Biochemist: An arginine on one helix of this target hydrogen bonds to a stretch of the antibody's heavy-chain backbone in the starting model. The target is a four helix bundle protein from an Acidobacteriota bacterium, possibly one domain of it, and the binder is an antibody Fv.

The target sequence is: MSESIVLTKAIKFALRIVALYRYLTDEKKEFVMSKQILLSGAFIAKHVNAALHARSREAFASEMYVALQKALETQLWLLLLNEAKFISNEQHQSMKDDCVEMIKLTSSISKTSHQNE

The starting heavy and light chains are: VH: EVQLVESGGGLVQPGGSLRLSCAASGFTFSDYYMNWVRQAPGKGLEWVGEIKSDNDNYTTHYAESVKGRFTISRDDSKNSLYLQMNSLKTEDTAVYYCARILRPWEHFILPPGQDDPWGQGTTVTVSS VL: DIVMTQTPLSLSVTPGQPASISCKSSQSLVRSSGYTYLNWVLQKPGQSPQRLIYEASNRASGVPDRFSGSGSGTDFTLKISRVEAEDVGVYYCMQILGLYTFGQGTKLEIK

Here is the predicted structure of the unmutated complex.
């Protein structure tokens, strides 16, 4: 999958995370987990974008690894939001499916970007 | 497939009581707010009330025209929504619909293409 | 408590011609989050209601692209670019910000 397609998917997911953040803050008055998931979820796109503009293979791999870590963090926050009853089971599953796709994409790209032989 | 099916309508005298049911299928009923909407003969739609999900402690809200007389409840284990109507008046004569109505933000955190299903309706006639 | 006012209450349209329905709310339907709490609902003859537009401008699944919604704040419009026979019915705007309320309905007829 091309890196521009990965960025497109990361941006789409970030927009869903922004929508989730707006709901949590405005409707549920939840300000702690919402801030954390905004940072981790939206930052997947930030680090994918940085990777696409990296000047070395090492910088590319480093940025993609951070994107993976942000995706893994986001998965945990989605679980916690569901367990604390801020989002429904179907809302959680839908967001989780997109998050897992980001984990798979960033993991796959991170694996193919080796720093040593 | 997502379906909502109302039942329990009928003819009742003013001052009487009636209980409507709505059977839900094809979605995780317990995750969603549910609504009753009615339509008097030849008239427009009028919202009757809502019941929220377990996440929101099953909080209910009612239109002023039915408050104190109607009670919405649900049984998530039976995928069923109920409307208990007491002290019925002739102006309560209507087709009663159950509906799932998504909030604006839900469209972004659920899969695309989500529907707002309405049932076929059940008719309540209040006359002497 | 939010009053929804539709105009016109009745439309008679030649097939292929456009139609426009206005809906005005007694208070803003846009939250600080930017979400708009307005839906359009269609009830075809002899059928139960169905959602046509959500969040003022988004078509529900299966709704043809000749339907479009617009507006913000208190003023909303539903347009049909080219009316077809299957479009007959009663169109309602509906607010879901407070205790839900509907406009009076606009009956669309052919000719």

How do they meet?

Structural biologist: All structures here are computed, and each outcome reflects how a prediction rates the interface, with nothing measured. Numbering is sequential along each chain and follows no antibody scheme.

Your arginine is target Arg16, which bonds to the backbone of heavy Phe108, Ile109 and Leu110 in CDR-H3. CDR-H1 lies by target Ser88, Asn89 and Glu90, CDR-H2 reaches target Lys28 and Lys85, and CDR-L1 faces target Arg22, Asp26 and Glu27. A mutation is carried into the parent sequence only if it strengthens predicted binding.

Biochemist: The first trial is heavy D56I, in CDR-H2. What happens?

Structural biologist: Predicted binding is much weaker. Heavy Asp56 forms a salt bridge with target Lys28, which an uncharged isoleucine cannot do. The variant has no reliable placement on the target, so I can only infer that this arrangement leans on the charge pair.

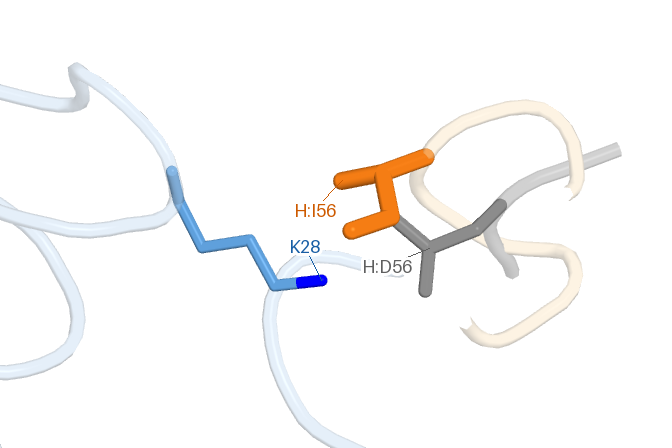
Heavy D56I is shown beside target Lys28, with the old side chain gray, the new one orange and the target blue. These views use one predicted model apiece and draw its polar contacts as dashes; the description keeps to bonds found in a majority of the models.

Biochemist: What about its neighbor, with heavy N55H?

Structural biologist: That also gives far weaker predicted binding. Heavy Asn55 rests against target Lys85 and hydrogen bonds to the backbone of target Ile87. A histidine ring may be too bulky to reproduce that fit against the target's loop, though the model is too uncertain to show new contacts.

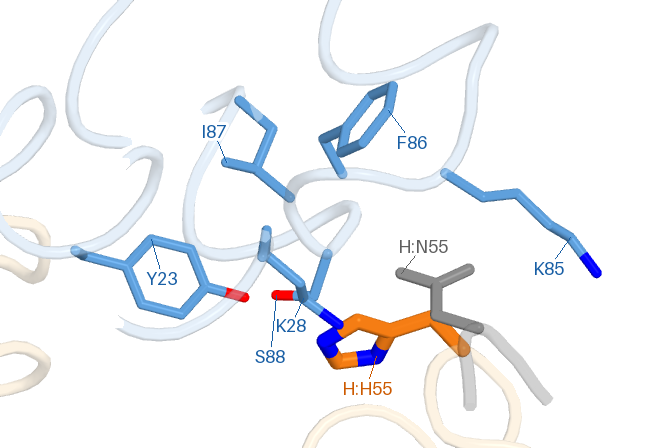
Heavy N55H appears with target Lys85, Phe86, Ile87 and nearby residues.

Biochemist: How does light R31Y, in CDR-L1, fare?

Structural biologist: It comes out much weaker in predicted binding. Light Arg31 makes a salt bridge with target Glu27 and a hydrogen bond to the backbone of target Asp26, although it also sits near the positive target Lys29. Tyrosine removes attraction and repulsion together, and no dependable complex emerges. The attraction probably matters more.

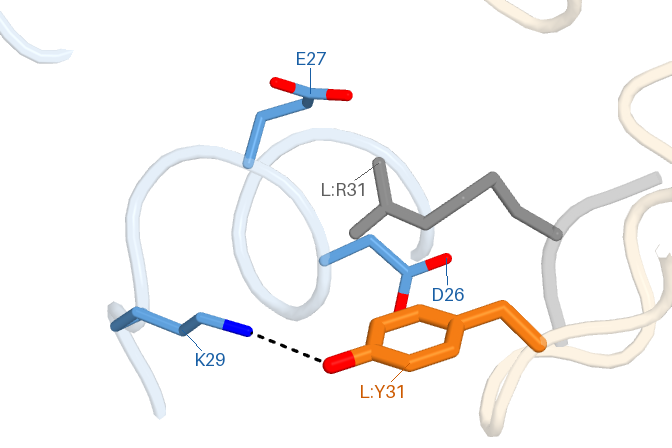
Light R31Y is drawn with target Asp26, Glu27 and Lys29.

Biochemist: And heavy I109Q, in CDR-H3?

Structural biologist: Predicted binding is weaker. Heavy Ile109 nestles against target Leu20, Gln91 and Met95 while its backbone bonds to target Arg16. Glutamine only grazes target Arg16, Gln91 and Ser94, and the antibody shifts. New contacts appear, including a salt bridge from heavy Lys52 to target Glu27, but heavy Asp31 and Tyr32 lose their hydrogen bonds to target Glu90. A polar amide seems a poor match for this largely hydrophobic patch.

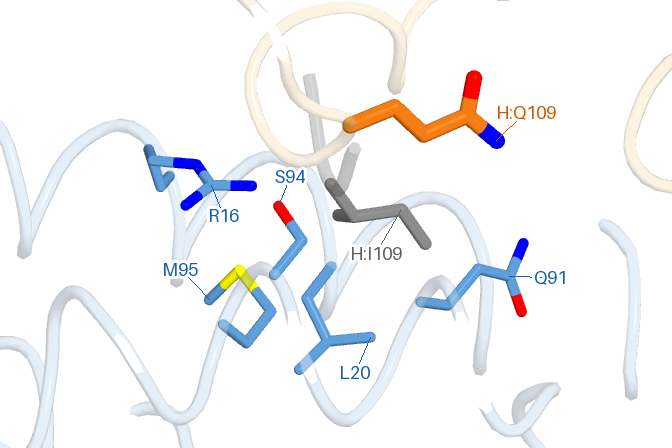
Heavy I109Q is shown among target Arg16, Leu20, Gln91, Ser94 and Met95.

Biochemist: What does heavy F27N do in CDR-H1?

Structural biologist: It makes predicted binding far weaker, with no trustworthy docking. Heavy Phe27 hardly reaches target Glu90, so the contacts don't explain this. A phenylalanine here commonly supports the fold of CDR-H1, which may be what is lost.

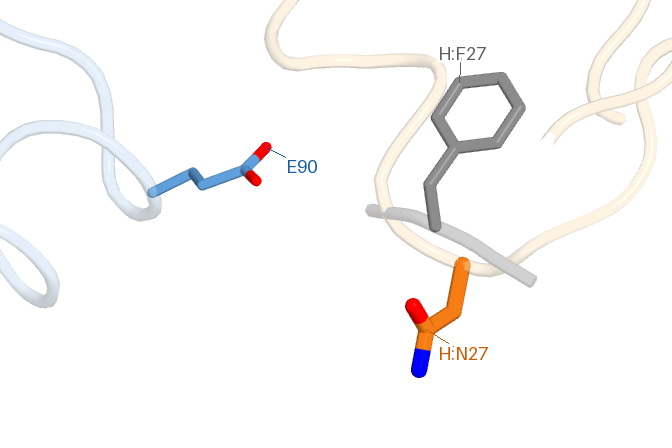
Heavy F27N appears near target Glu90.

Biochemist: Suppose light Arg31 takes a small polar side chain, as in R31N?

Structural biologist: Again predicted binding is much weaker, and the antibody's position is unresolved. Asparagine can hydrogen bond, but it has neither arginine's reach nor its charge for pairing with target Glu27. Together with the tyrosine result, this suggests a preference for a long, positive side chain.

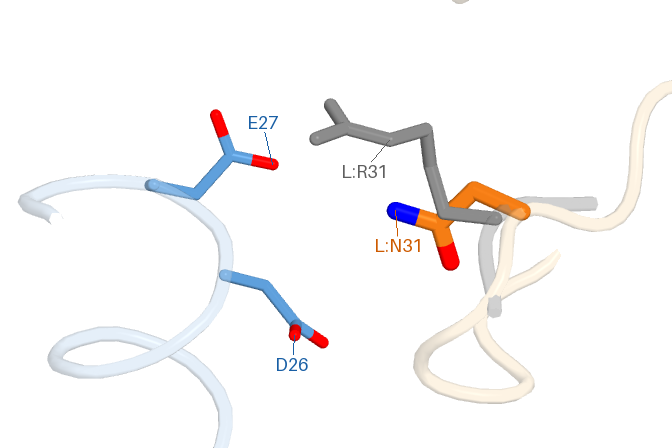
Light R31N is shown with target Asp26 and Glu27.

Biochemist: What comes of heavy N55E?

Structural biologist: Far weaker predicted binding. Glutamate might in principle pair with target Lys85, but its side chain cannot donate a hydrogen bond to the backbone of target Ile87 as asparagine's can. There is no credible model of the new contacts. Since histidine also does poorly, a compact neutral amide may simply fit best.

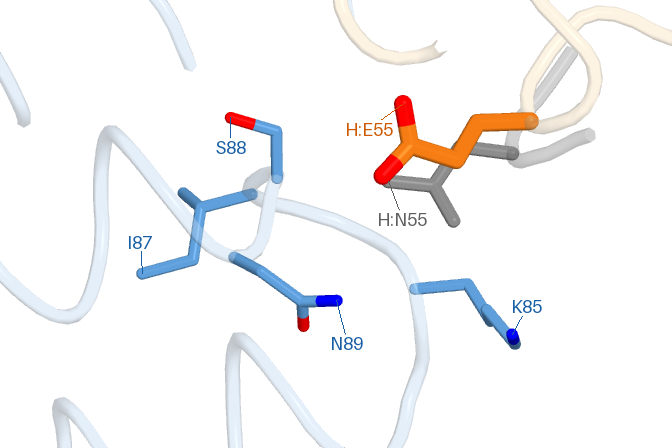
Heavy N55E is drawn beside target Lys85, Ile87, Ser88 and Asn89.

Biochemist: Back in CDR-H3, how does heavy P111S turn out?

Structural biologist: The variant is predicted to bind much more weakly. Heavy Pro111 lies against target Ser94, whereas the serine version cannot be placed with confidence. Proline restricts the backbone, so it plausibly helps shape the preceding stretch that meets target Arg16.

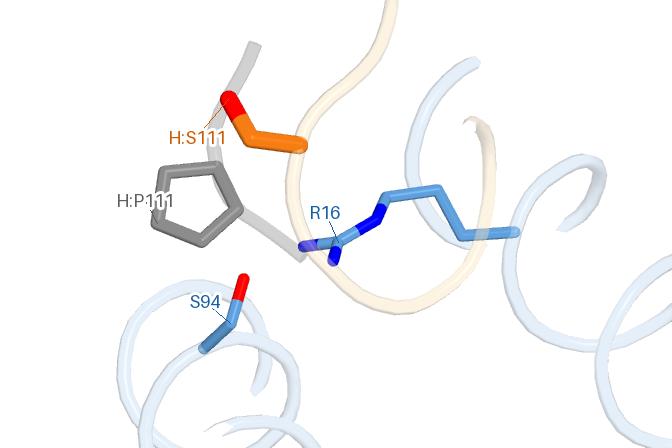
Heavy P111S appears with target Arg16 and Ser94.

Biochemist: What about light Y35L, in CDR-L1?

Structural biologist: Predicted binding is stronger, and the mutation joins the parent sequence. Light Tyr35 hydrogen bonds to the backbone of target Ala19 and leans on target Arg22. Leucine gives up that bond and sits against target Arg22 and Asp26.

CDR-H3 adjusts too. Heavy Arg103 gains packing and a salt bridge with target Glu27, and heavy Trp105 trades target Tyr23 for Ala19. The smaller side chain may give that loop room to settle.

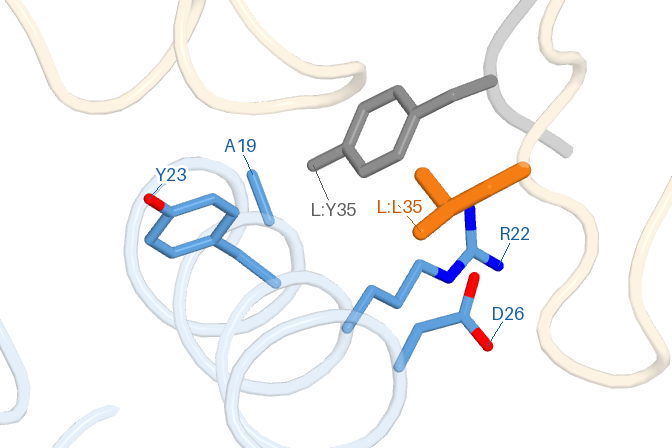
Light Y35L is shown with target Ala19, Arg22, Tyr23 and Asp26.

Biochemist: On that parent sequence, what does heavy D31T do in CDR-H1?

Structural biologist: It leaves predicted binding much weaker. Heavy Asp31 touches target Ser88 and Asn89 and bonds to the backbone of target Glu90, despite lying near that residue's negative charge. Threonine would remove the repulsion, yet no convincing complex results. Aspartate's contacts may outweigh its cost in this setting.

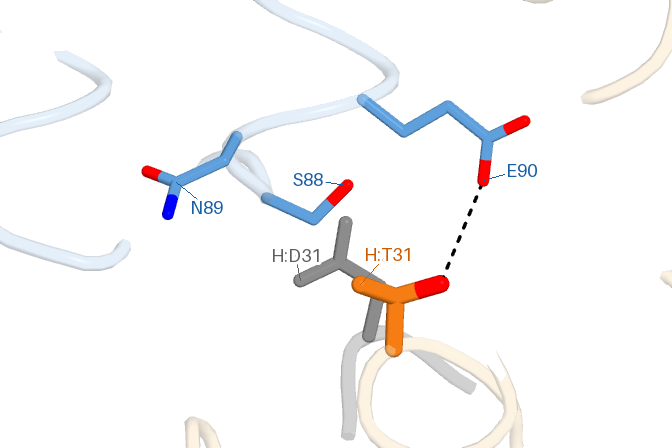
Heavy D31T is drawn against target Ser88, Asn89 and Glu90.

Biochemist: And heavy D56I, now with light Leu35 present?

Structural biologist: Predicted binding is far weaker here too. Heavy Asp56 still pairs with target Lys28 in the parent sequence, and with isoleucine the docking becomes uncertain. The light-chain mutation apparently offers no substitute for that salt bridge.

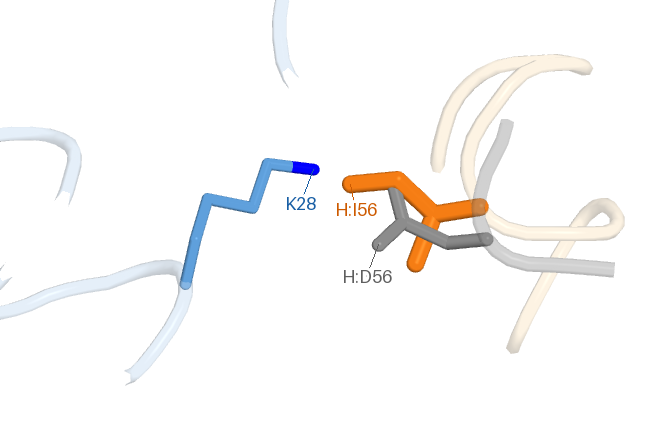
Heavy D56I appears next to target Lys28.

Biochemist: How about heavy L110Y, in CDR-H3?

Structural biologist: The prediction is for much weaker binding. Heavy Leu110 fits against target Glu90 and Gln91, with its backbone bonded to target Arg16. A longer, rigid aromatic side chain may crowd that helix, but there is no reliable structure to confirm it.

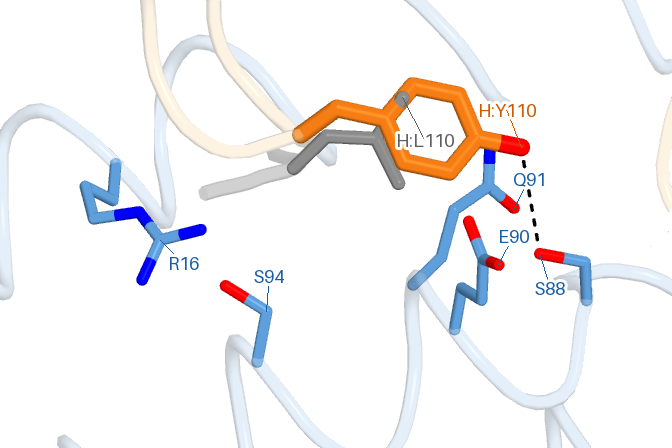
Heavy L110Y is shown with target Arg16, Ser88, Glu90, Gln91 and Ser94.

Biochemist: What follows from light Y37L, in CDR-L1?

Structural biologist: Stronger predicted binding, so it is carried forward with light Y35L. Light Tyr37 touches and hydrogen bonds to target Glu27, while leucine makes no consistent contact with the target.

The gains lie elsewhere. Heavy Pro104 now meets target Glu27, and heavy Trp105 regains target Tyr23 and hydrogen bonds to target Asp26. Light Arg31 loses its bond to the backbone of target Asp26 but also escapes target Lys29, and light Leu35 lets go of target Asp26. My inference is that trimming CDR-L1 again lets CDR-H3 engage more closely.

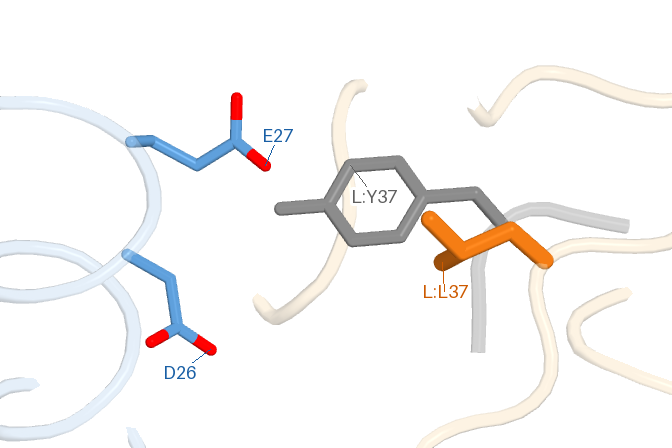
Light Y37L is drawn near target Asp26 and Glu27.

Biochemist: With both light-chain leucines in place, how does heavy D56I fare?

Structural biologist: Once more, predicted binding is much weaker. The salt bridge from heavy Asp56 to target Lys28 persists in this parent sequence, and removing it alone again leaves no well-defined complex.

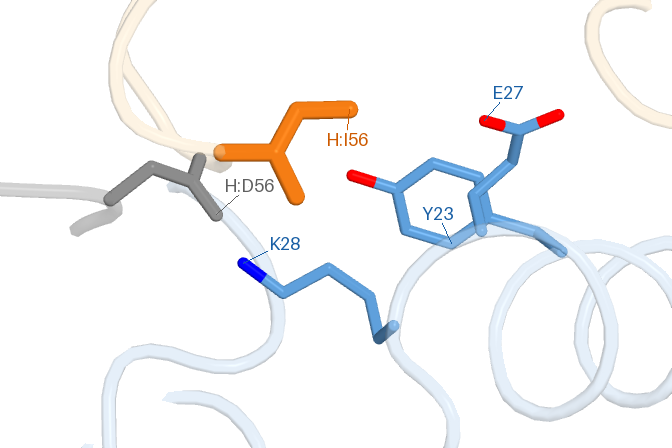
Heavy D56I is shown with target Tyr23, Glu27 and Lys28.

Biochemist: And heavy D31T on this same parent sequence?

Structural biologist: Its predicted binding is far weaker as well. Here heavy Asp31 lies against target Ser88 and Asn89 and bonds to the backbone of target Asn89 and Glu90. Threonine's contacts cannot be assigned with confidence, but presumably it fails to preserve that hold.

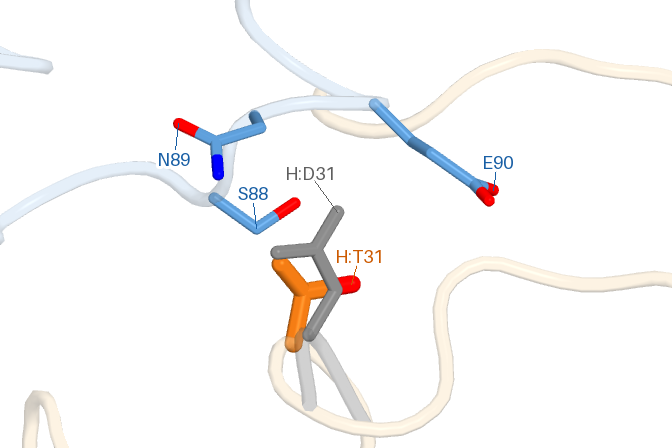
Heavy D31T is laid onto the earlier design's pose beside target Ser88, Asn89 and Glu90.

Biochemist: What happens with heavy D31T+D56I?

Structural biologist: Predicted binding is stronger, and both mutations enter the parent sequence. Heavy Thr31 gives up aspartate's bonds to the backbone of target Asn89 and Glu90, along with the charge repulsion. It now lies against target Lys85, Ile87 and Ser88, and its backbone hydrogen bonds to target Lys28. Heavy Ile56 replaces the salt bridge with packing against target Lys28 and Lys29, whose long hydrocarbon stems can suit a nonpolar neighbor.

Nearby, heavy Thr28 and Tyr32 gain contacts with target Ser88, while heavy Asp54 and Asn55 lose theirs with target Lys85. Each mutation alone is strongly unfavorable on the same parent sequence, so the gain belongs to the pair. Perhaps either one disrupts the old arrangement, and only both together support a new one.

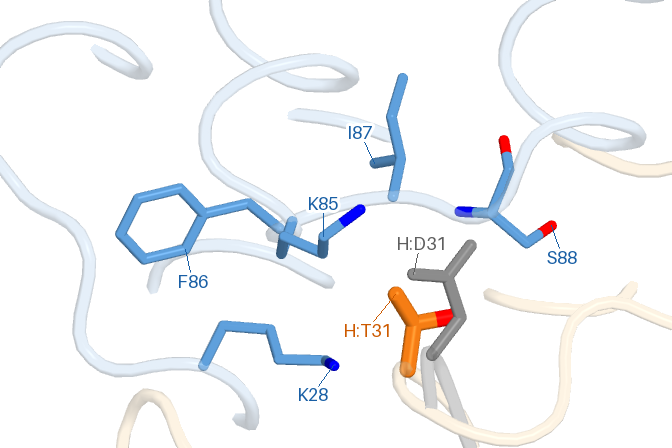
Heavy D31T is shown with target Lys28, Lys85, Phe86, Ile87 and Ser88, with the old binder laid onto the new pose.

Biochemist: What does heavy I109L do?

Structural biologist: Predicted binding is essentially unchanged, and the parent sequence keeps isoleucine. Leucine retains the backbone bond to target Arg16 and the packing against target Leu20, Tyr23 and Gln91. It loses target Ala19 and Met95, and heavy Pro111 parts from target Ser94. Set beside the earlier glutamine trial, this suggests that hydrophobic character matters more here than exact branching.

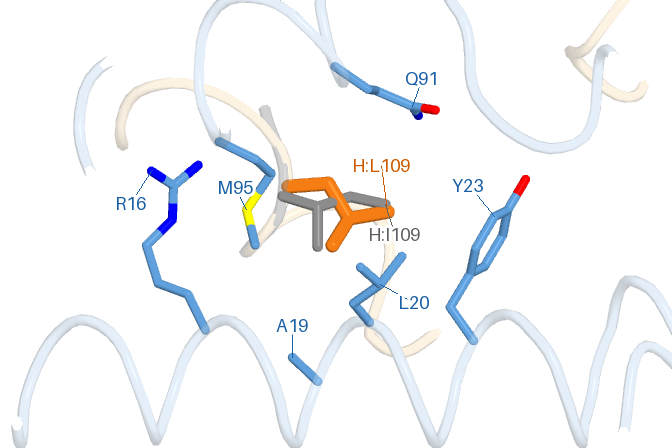
Heavy I109L appears among target Arg16, Ala19, Leu20, Tyr23, Gln91 and Met95.

Biochemist: Which design is best overall?

Structural biologist: The one with heavy D31T+D56I and light Y35L+Y37L. Its predicted binding is far stronger than the starting design's, and its interface is modelled with confidence.

Its sequence is: VH: EVQLVESGGGLVQPGGSLRLSCAASGFTFSTYYMNWVRQAPGKGLEWVGEIKSDNINYTTHYAESVKGRFTISRDDSKNSLYLQMNSLKTEDTAVYYCARILRPWEHFILPPGQDDPWGQGTTVTVSS VL: DIVMTQTPLSLSVTPGQPASISCKSSQSLVRSSGLTLLNWVLQKPGQSPQRLIYEASNRASGVPDRFSGSGSGTDFTLKISRVEAEDVGVYYCMQILGLYTFGQGTKLEIK

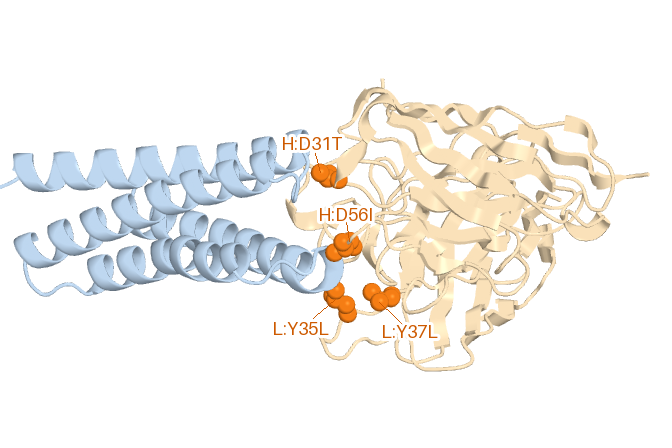
The whole final complex is shown with the target pale blue, the binder pale orange and the side chains that differ from the start as orange spheres.

Biochemist: So what does this target want from a binder?

Structural biologist: The predictions favor a CDR-H3 that offers backbone to target Arg16 and an aliphatic side chain at heavy 109 to the patch around target Leu20 and Tyr23, followed by heavy Leu110 and Pro111. Heavy Trp105 covers target Ala19, Arg22 and Tyr23, though no trial tests it. Positive side chains suit the acidic spot, where light Arg31 pairs with target Asp26 and Glu27, and heavy Arg103 with target Glu27. Leucine is favored over tyrosine at light 35 and 37, probably because it leaves room for CDR-H3.

Around target Lys28 and the loop bearing target Lys85, the predictions favor heavy Thr31 and Ile56 as a pair, with heavy Thr28 and Tyr32 hydrogen bonding to target Glu90 nearby. They argue against making either half of that pair alone. They also disfavor a polar side chain at heavy 109, a bulky aromatic at heavy 110, a neutral residue at light 31, histidine or glutamate in place of heavy Asn55, and small polar replacements for heavy Phe27 or Pro111.